A nanobody against a Paenibacillaceae endonuclease/exonuclease/phosphatase

A histidine, able both to stack and to hydrogen-bond, sat among the loops of this site, beside a methionine. The target was an endonuclease/exonuclease/phosphatase from Paenibacillaceae, and the binder was a nanobody, numbered here sequentially along its chain. All structures and outcomes came from prediction, and no affinity was measured.

Target: MNVITMTFNLRVNVDSDGSNAWPHRKHRAAAVITDASPDLFGTQEGSGAMLRDLDEALPEYGRIGTGRMGQGDRDGEHCAIYYKQADFSILQEGQFWLSETPEKPGSLGWDGSYPRICTWGLFQSTKDTGVRFYVVNTHFDHMGAVARQESAKLILDHIQRLRKEEALPVILMGDLNAGPGEAEIAILREALQDAYELLDEPAGRTFHDFKGGLEGEPIDYIFTTHDVEMVETIIYRDTYDGAYPSDHYPVSMKWRAASV

Starting nanobody: EVQLVESGGGLVQPGGSLRLSCAASGFTIRRTYMAWFRQAPGKEREFVAESSWYGSLHYGASVVGRFTMSRDDSKNTVYLQMNSLRAEDTAVYYCAAAILTSLGIFKVYWGQGTLVTVSS

Structure prediction before any mutation:
Amino acid sequence: MNVITMTFNLRVNVDSDGSNAWPHRKHRAAAVITDASPDLFGTQEGSGAMLRDLDEALPEYGRIGTGRMGQGDRDGEHCAIYYKQADFSILQEGQFWLSETPEKPGSLGWDGSYPRICTWGLFQSTKDTGVRFYVVNTHFDHMGAVARQESAKLILDHIQRLRKEEALPVILMGDLNAGPGEAEIAILREALQDAYELLDEPAGRTFHDFKGGLEGEPIDYIFTTHDVEMVETIIYRDTYDGAYPSDHYPVSMKWRAASV
Amino acid sequence: EVQLVESGGGLVQPGGSLRLSCAASGFTIRRTYMAWFRQAPGKEREFVAESSWYGSLHYGASVVGRFTMSRDDSKNTVYLQMNSLRAEDTAVYYCAAAILTSLGIFKVYWGQGTLVTVSS
Repeated sequence: MNVITMTFNLRVNVDSDGSNAWPHRKHRAAAVITDASPDLFGTQEGSGAMLRDLDEALPEYGRIGTGRMGQGDRDGEHCAIYYKQADFSILQEGQFWLSETPEKPGSLGWDGSYPRICTWGLFQSTKDTGVRFYVVNTHFDHMGAVARQESAKLILDHIQRLRKEEALPVILMGDLNAGPGEAEIAILREALQDAYELLDEPAGRTFHDFKGGLEGEPIDYIFTTHDVEMVETIIYRDTYDGAYPSDHYPVSMKWRAASV
Repeated sequence: EVQLVESGGGLVQPGGSLRLSCAASGFTIRRTYMAWFRQAPGKEREFVAESSWYGSLHYGASVVGRFTMSRDDSKNTVYLQMNSLRAEDTAVYYCAAAILTSLGIFKVYWGQGTLVTVSS
């Protein structure tokens, strides 16, 4: 079966964005998701309130994940995973912090400036129960280069543990806050396939600051384990009523899932 | 050329206060992530405080309630007010800036650091 997975940094809701603040663009965020119609998508920078707006606008999707601050607080930025509820069931889910103490909620890792999280789930198709796979969504620190490199290693270790439990395809997505030439991306590319390998031309920027444009380098990625048959990668650069859904372009990858 | 120059470090007794400055040149700090980090001998670099490019502030758990970061865009300078200093605050304090490049990615620049010693 074909599965479409998408990564989408929603851009946090801040008043300084003016006419691009979340209340003014949430319908555009929902519209690009509806148009792309991903089977699953990972978000970054969404607060609990923002995600409730998406839940209302996209009732066909369920979601997993909690905010990054811990302590039962559902506010703060999430790395949520949304999935089409009619098409997939969740068999397992989890969340850990990108830190020296991943099990400790709210822990700050290495030289990072914010608590960073990784959300994951084991999904099963309701139409073919032999189709199962892991989805992993994260958001790397923007300041700490050591934090990003150590986060890449931590996630690869987690993926290895998941695959030892059950050797299934893994889709990793997120805003990695790093260009293709940086060490943390090299660490991931050594172990995983990069969805950008499907493109005939360089991907170009994915962070565009609400201004659009093609030139530059991506910081939003989709990686897979080598047992994933990648089919197509799309970067969504459309506007809605002359404005962008976010300051990042969504990125999707279509892949073929085999029944076990 | 991007430069960050820290000043205001020195020797202080426990319970004392210091104010660090970081003068930036080669870019404007407006709409730039500005941060303070510190590194004690034999330890990894530790986050202290950040002012986001949209103006929000946050602090490391070890310093929250004792340290206050501020910025003065007209002087292109950020400050770290350190109160109720403890021996474990002894470190080299670094100013950092995450600046958006023409490639659409942020690049992080570091100052040379200023030494703070808290000892009785």

Each mutant was built on the best design so far, the template, and compared with it.

The first mutant put proline in place of the binder's CDR3 residue Ser102, whose backbone hydrogen-bonded to the target's Arg205. Predicted binding was essentially unchanged, and the template stayed. Proline kept the bond, suggesting that the serine hydroxyl mattered little.

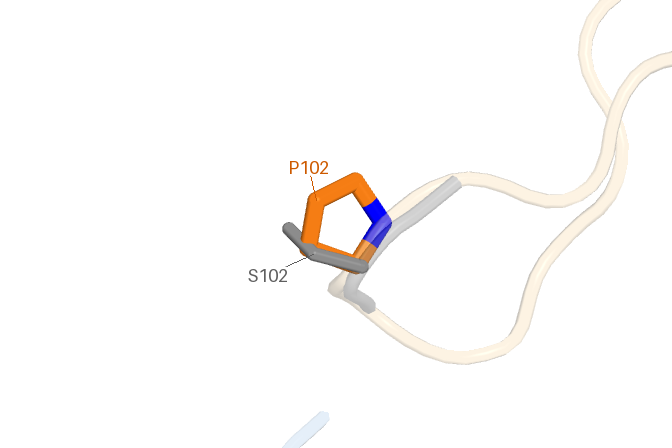
Proline in place of Ser102, with the old side chain gray and the new orange; target residues, blue elsewhere, are too distant to appear. The close-ups each come from a single predicted structure, whose polar contacts are dashed; the discussion ignores those that don't recur across predictions.

Next came serine in place of Phe106, a CDR3 residue resting against the target's Phe207. This was a far poorer predicted binder, with no reliable docking arrangement. A small polar side chain probably could not substitute for the aromatic ring.

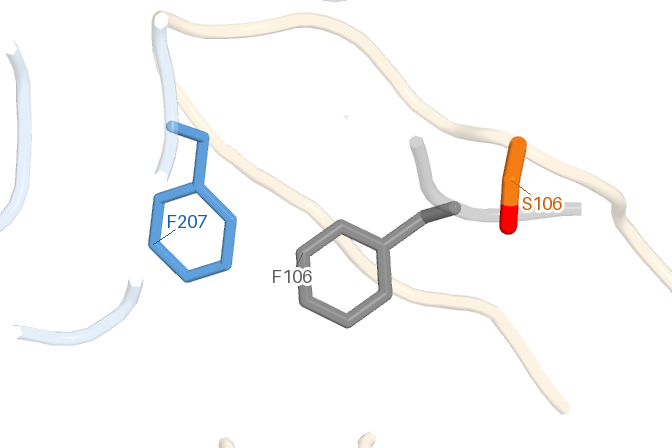
Serine in place of Phe106, overlaid on the template's pose beside the target's Phe207.

One mutant combined phenylalanine in place of Tyr54, asparagine in place of Ser102 and phenylalanine in place of Leu103. Tyr54, in CDR2, had touched the target's Arg11, Val12 and Val14, Ser102 had bonded to Arg205, and Leu103 had lain against Gly216 and Glu217, sharing a backbone hydrogen bond with the latter. Predicted binding was much weaker. No convincing complex emerged, and no single replacement could be blamed.

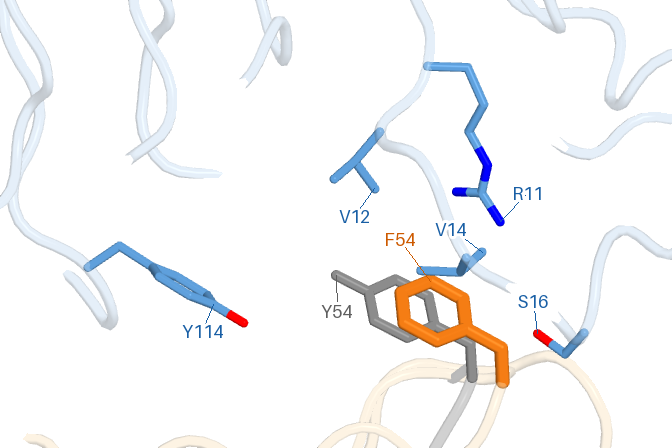
Phenylalanine in place of Tyr54, with the target's Arg11, Val12, Val14, Ser16 and Tyr114.

In CDR3, alanine went in place of Gly104, which grazed the target's Arg205 and Phe207, and valine in place of Ile105, which contacted Glu217 and Ile219. Predicted binding held level, so neither was kept. Valine retained both partners and alanine leaned on Arg205, but hydrogen bonds from the binder's His58 to Tyr114 and Ser102 to Arg205 disappeared, perhaps offsetting any gain.

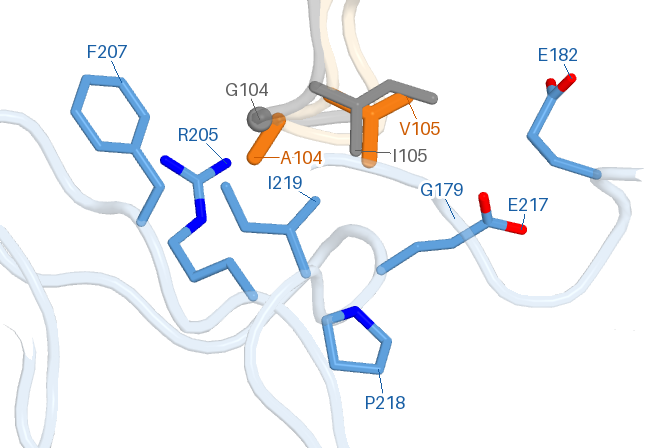
Alanine in place of Gly104 and valine in place of Ile105, near the target's Arg205, Phe207, Glu217 and Ile219.

Phenylalanine in place of Tyr33, a CDR1 residue against the target's His142, was paired with arginine in place of Leu100, a CDR3 residue against Phe207. The mutant was a comparable predicted binder and was set aside. Both new side chains kept those partners, arginine plausibly through its long aliphatic stem, while the binder's Phe106 shifted from Phe207 to His142.

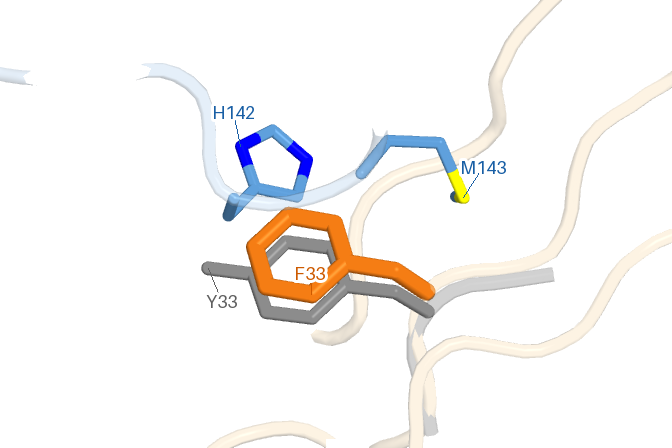
Phenylalanine in place of Tyr33, with the target's His142 and Met143.

Then came tyrosine in place of Gly55, a CDR2 residue with no lasting target contact. Predicted binding was stronger, and this became the template. The tyrosine found no steady partner either, so the contacts did not explain the gain.

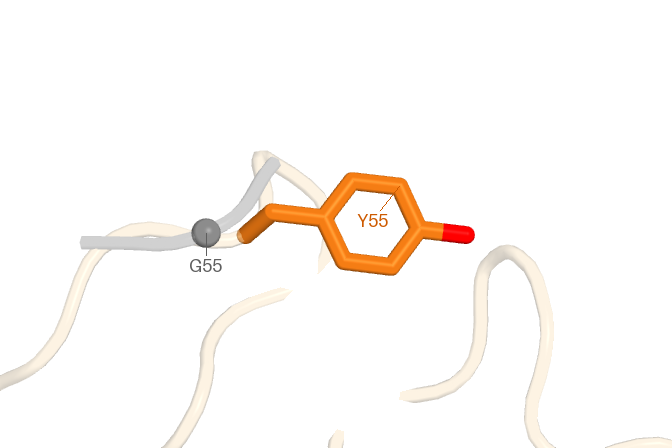
Tyrosine in place of Gly55, with no target residue near enough to draw.

Glutamine was tried in place of Glu50, the CDR2 residue that hydrogen-bonded to the target's His142. The result was a much poorer predicted binder, which could not be placed with confidence. Glutamine has a similar shape but no charge, so the histidine may have favored an acidic partner nearby.

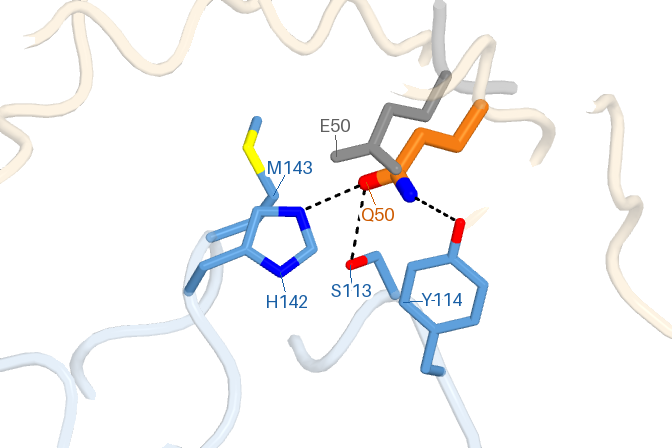
Glutamine in place of Glu50, with the target's Ser113, Tyr114, His142 and Met143.

Methionine in place of His58 came with aspartate in place of Ser102, the binder's link to Arg205. His58, in CDR2, had touched and hydrogen-bonded to both the target's Tyr114 and, through the backbone, Ser113. Predicted binding was weaker. Aspartate preserved the Arg205 bond, while methionine merely rested on Tyr114. The lost hydrogen bonds were a plausible cause, though neither replacement was tested alone.

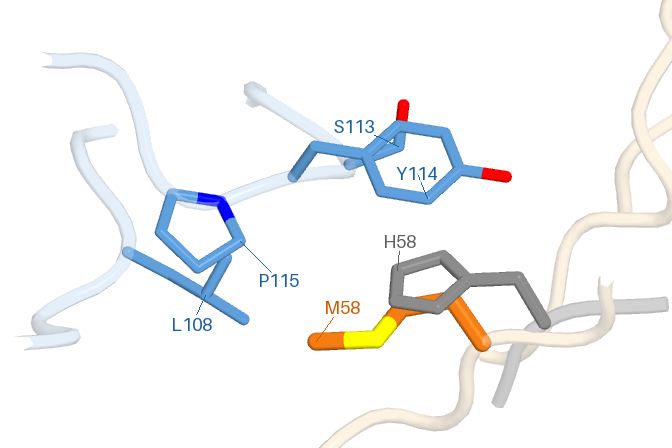
Methionine in place of His58, with the target's Leu108, Ser113, Tyr114 and Pro115.

Another pair put asparagine in place of Tyr33, which lay on the target's His142, and arginine in place of Leu103, which met Gly216 and Glu217. This was a better predicted binder, and both were carried forward. Asparagine only brushed His142, and arginine kept the Gly216 contact and the backbone bond to Glu217. The binder's Glu50 gained a hydrogen bond to Tyr114, while Tyr54 lost Val12. The new bond may have helped, but the credit could not be divided.

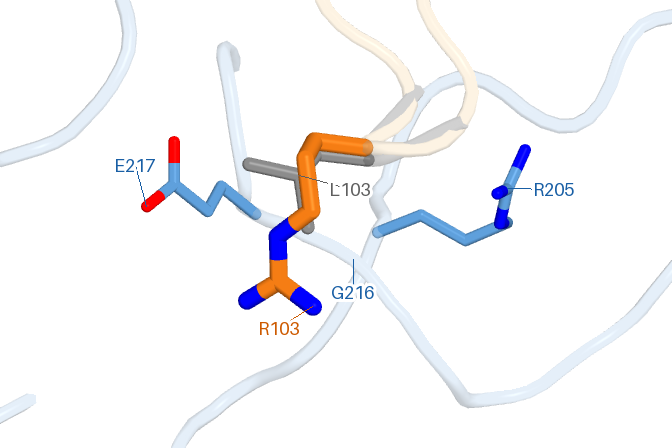
Arginine in place of Leu103, with the target's Arg205, Gly216 and Glu217.

Phenylalanine then went in place of Leu100, against the target's Phe207. Predicted binding was far weaker. The ring still reached Phe207, but the binder's Arg31 now formed a salt bridge with Asp17 and approached the like-charged Arg11. Since flexible arginine had been tolerated at 100, a rigid ring may have shifted the pose.

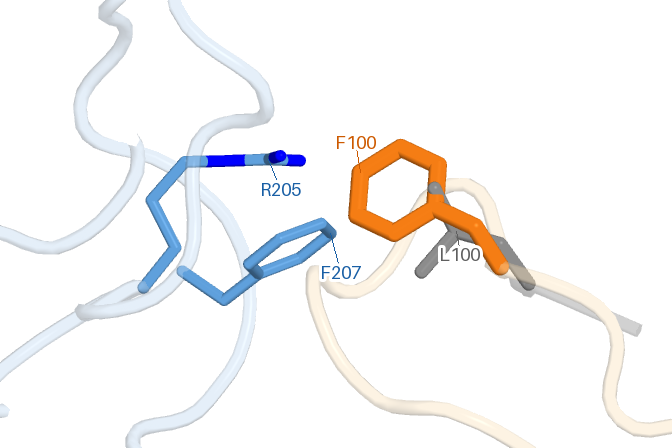
Phenylalanine in place of Leu100, with the target's Arg205 and Phe207.

Phenylalanine was also tried in place of Arg103, which touched the target's Gly216 and bonded to the Glu217 backbone. It made a far poorer predicted binder, with no dependable pose. A bulky ring perhaps disturbed the backbone pairing, which could also account for the earlier triple mutant.

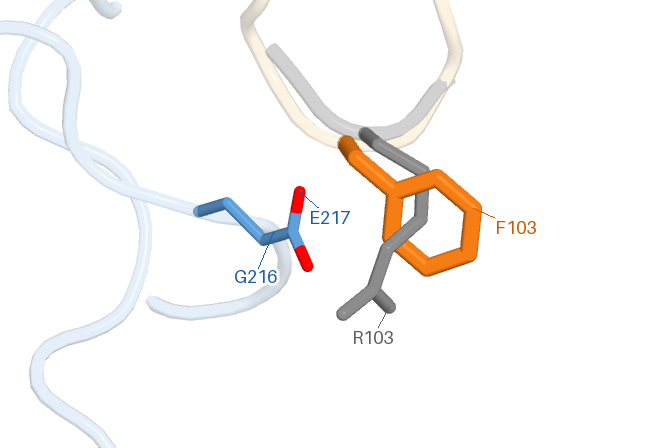
Phenylalanine in place of Arg103, with the target's Gly216 and Glu217.

Aspartate followed in place of Asn33, which scarcely reached the target's His142. Predicted binding was stronger, and aspartate joined the template. The contact remained marginal, but as at position 50, the acid outdid its amide, suggesting that negative charge suited the histidine's surroundings.

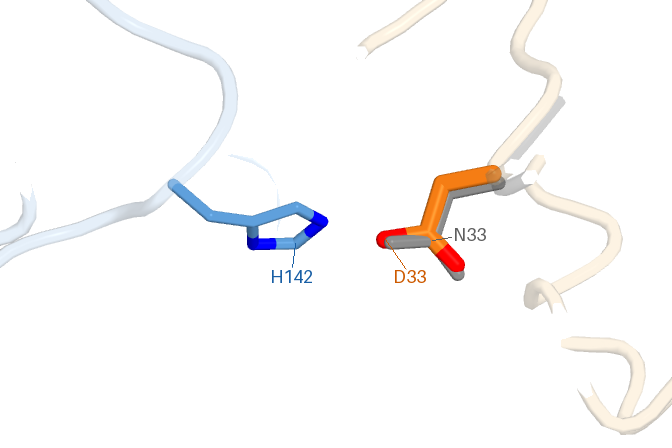
Aspartate in place of Asn33, with the target's His142.

Three replacements came together: leucine in place of Glu50, glutamate in place of Trp53 and asparagine in place of Ala98. Glu50 had bonded to the target's Tyr114 and His142, Trp53 in CDR2 had rested on Arg11, and Ala98 in CDR3 had skimmed Met143. The mutant was a better predicted binder and became the template. Leucine nestled against Tyr114 and Met143, glutamate formed a salt bridge with Arg11, and asparagine contacted Met143. The binder's Asp33 now hydrogen-bonded to His142, perhaps freeing position 50 to be hydrophobic, though no replacement was isolated.

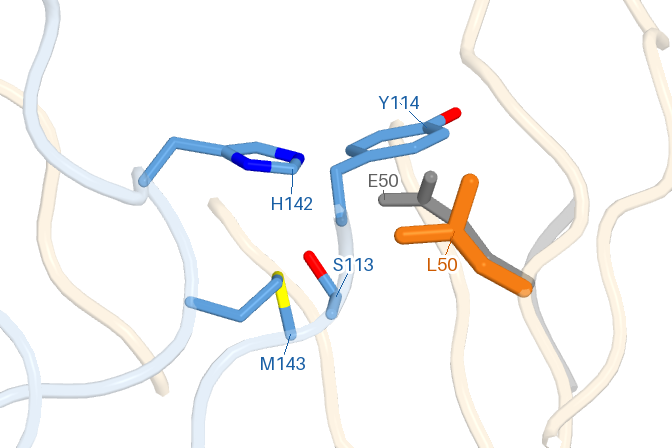
Leucine in place of Glu50, with the target's Ser113, Tyr114, His142 and Met143.

Lysine in place of Tyr54, then touching the target's Val12 and Val14, accompanied serine in place of Arg103, beside Gly216 and Glu217. Predicted binding was weaker. Lysine paired with the target's Glu45 but crowded Arg11, which lost its salt bridge to the binder's Glu53. Serine kept the backbone bond but left Gly216. Charge repulsion and lost packing may both have outweighed the new contacts, including a bond from the binder's Tyr55 to Glu77.

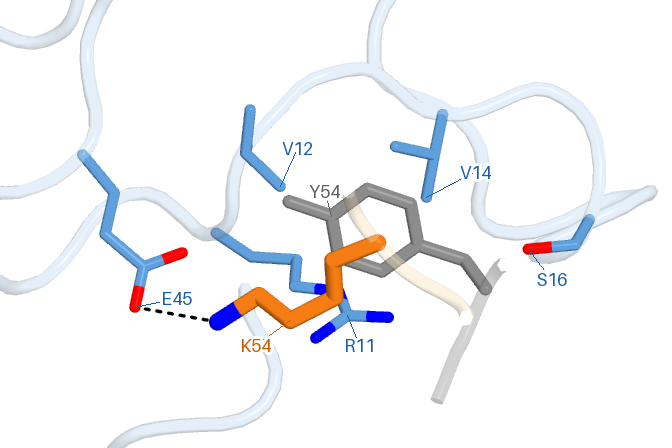
Lysine in place of Tyr54, with the target's Arg11, Val12, Val14, Ser16 and Glu45.

Tryptophan in place of Ser102 was combined with histidine in place of Arg103, at the positions bonded to the target's Arg205 and Glu217. This was a poorer predicted binder. Both backbone bonds survived and the binder's Phe37 reached Asp111, but position 103 lost Gly216. That loss, or tryptophan's bulk, may have been responsible.

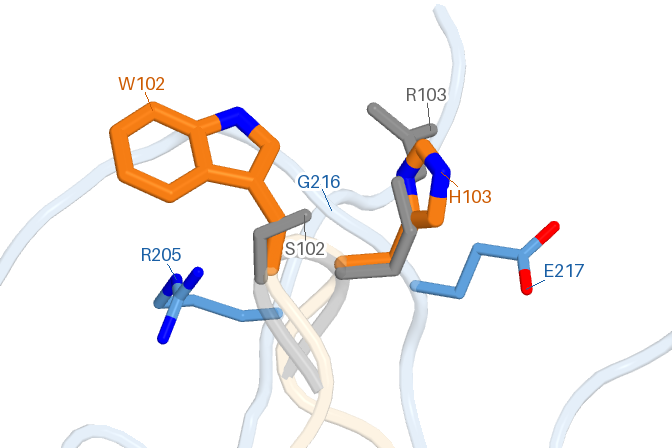
Tryptophan in place of Ser102 and histidine in place of Arg103, with the target's Arg205, Gly216 and Glu217.

The best design overall carried Asp33, Leu50, Glu53, Tyr55, Asn98 and Arg103. Its interface was confidently modelled, and its predicted binding was far stronger than the starting nanobody's.

Final nanobody: EVQLVESGGGLVQPGGSLRLSCAASGFTIRRTDMAWFRQAPGKEREFVALSSEYYSLHYGASVVGRFTMSRDDSKNTVYLQMNSLRAEDTAVYYCAANILTSRGIFKVYWGQGTLVTVSS

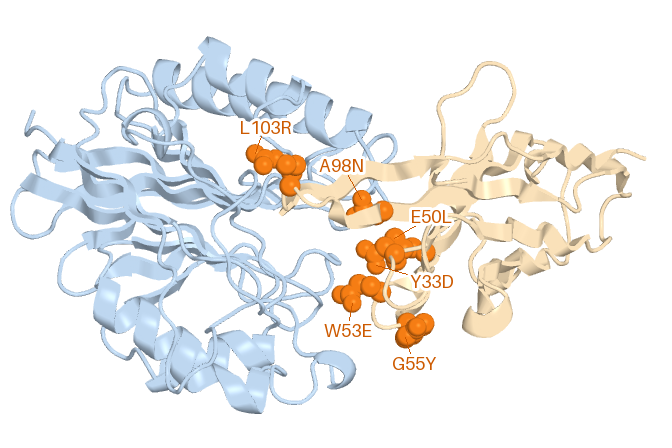
The final complex, with the target pale blue, the binder pale orange and the changed side chains as orange spheres.

The predictions favored an acid near the target's His142, supplied in the end by the binder's Asp33. As a group, they favored Leu50 against Tyr114 and Met143, Asn98 against Met143 and Glu53 opposite Arg11. Tyr54 covered the target's valines, His58 bonded to the Ser113 backbone, and Tyr55 helped for reasons unseen. In CDR3, they favored an aromatic Phe106 and a flexible chain at 100 against Phe207, with backbone bonds from 102 and 103 and a side chain at 103 that reached Gly216. They disfavored phenylalanine at 100 or 103, serine at 106, removing the acid at 50 with none at 33 and, less certainly, methionine at 58 or positive charge at 54.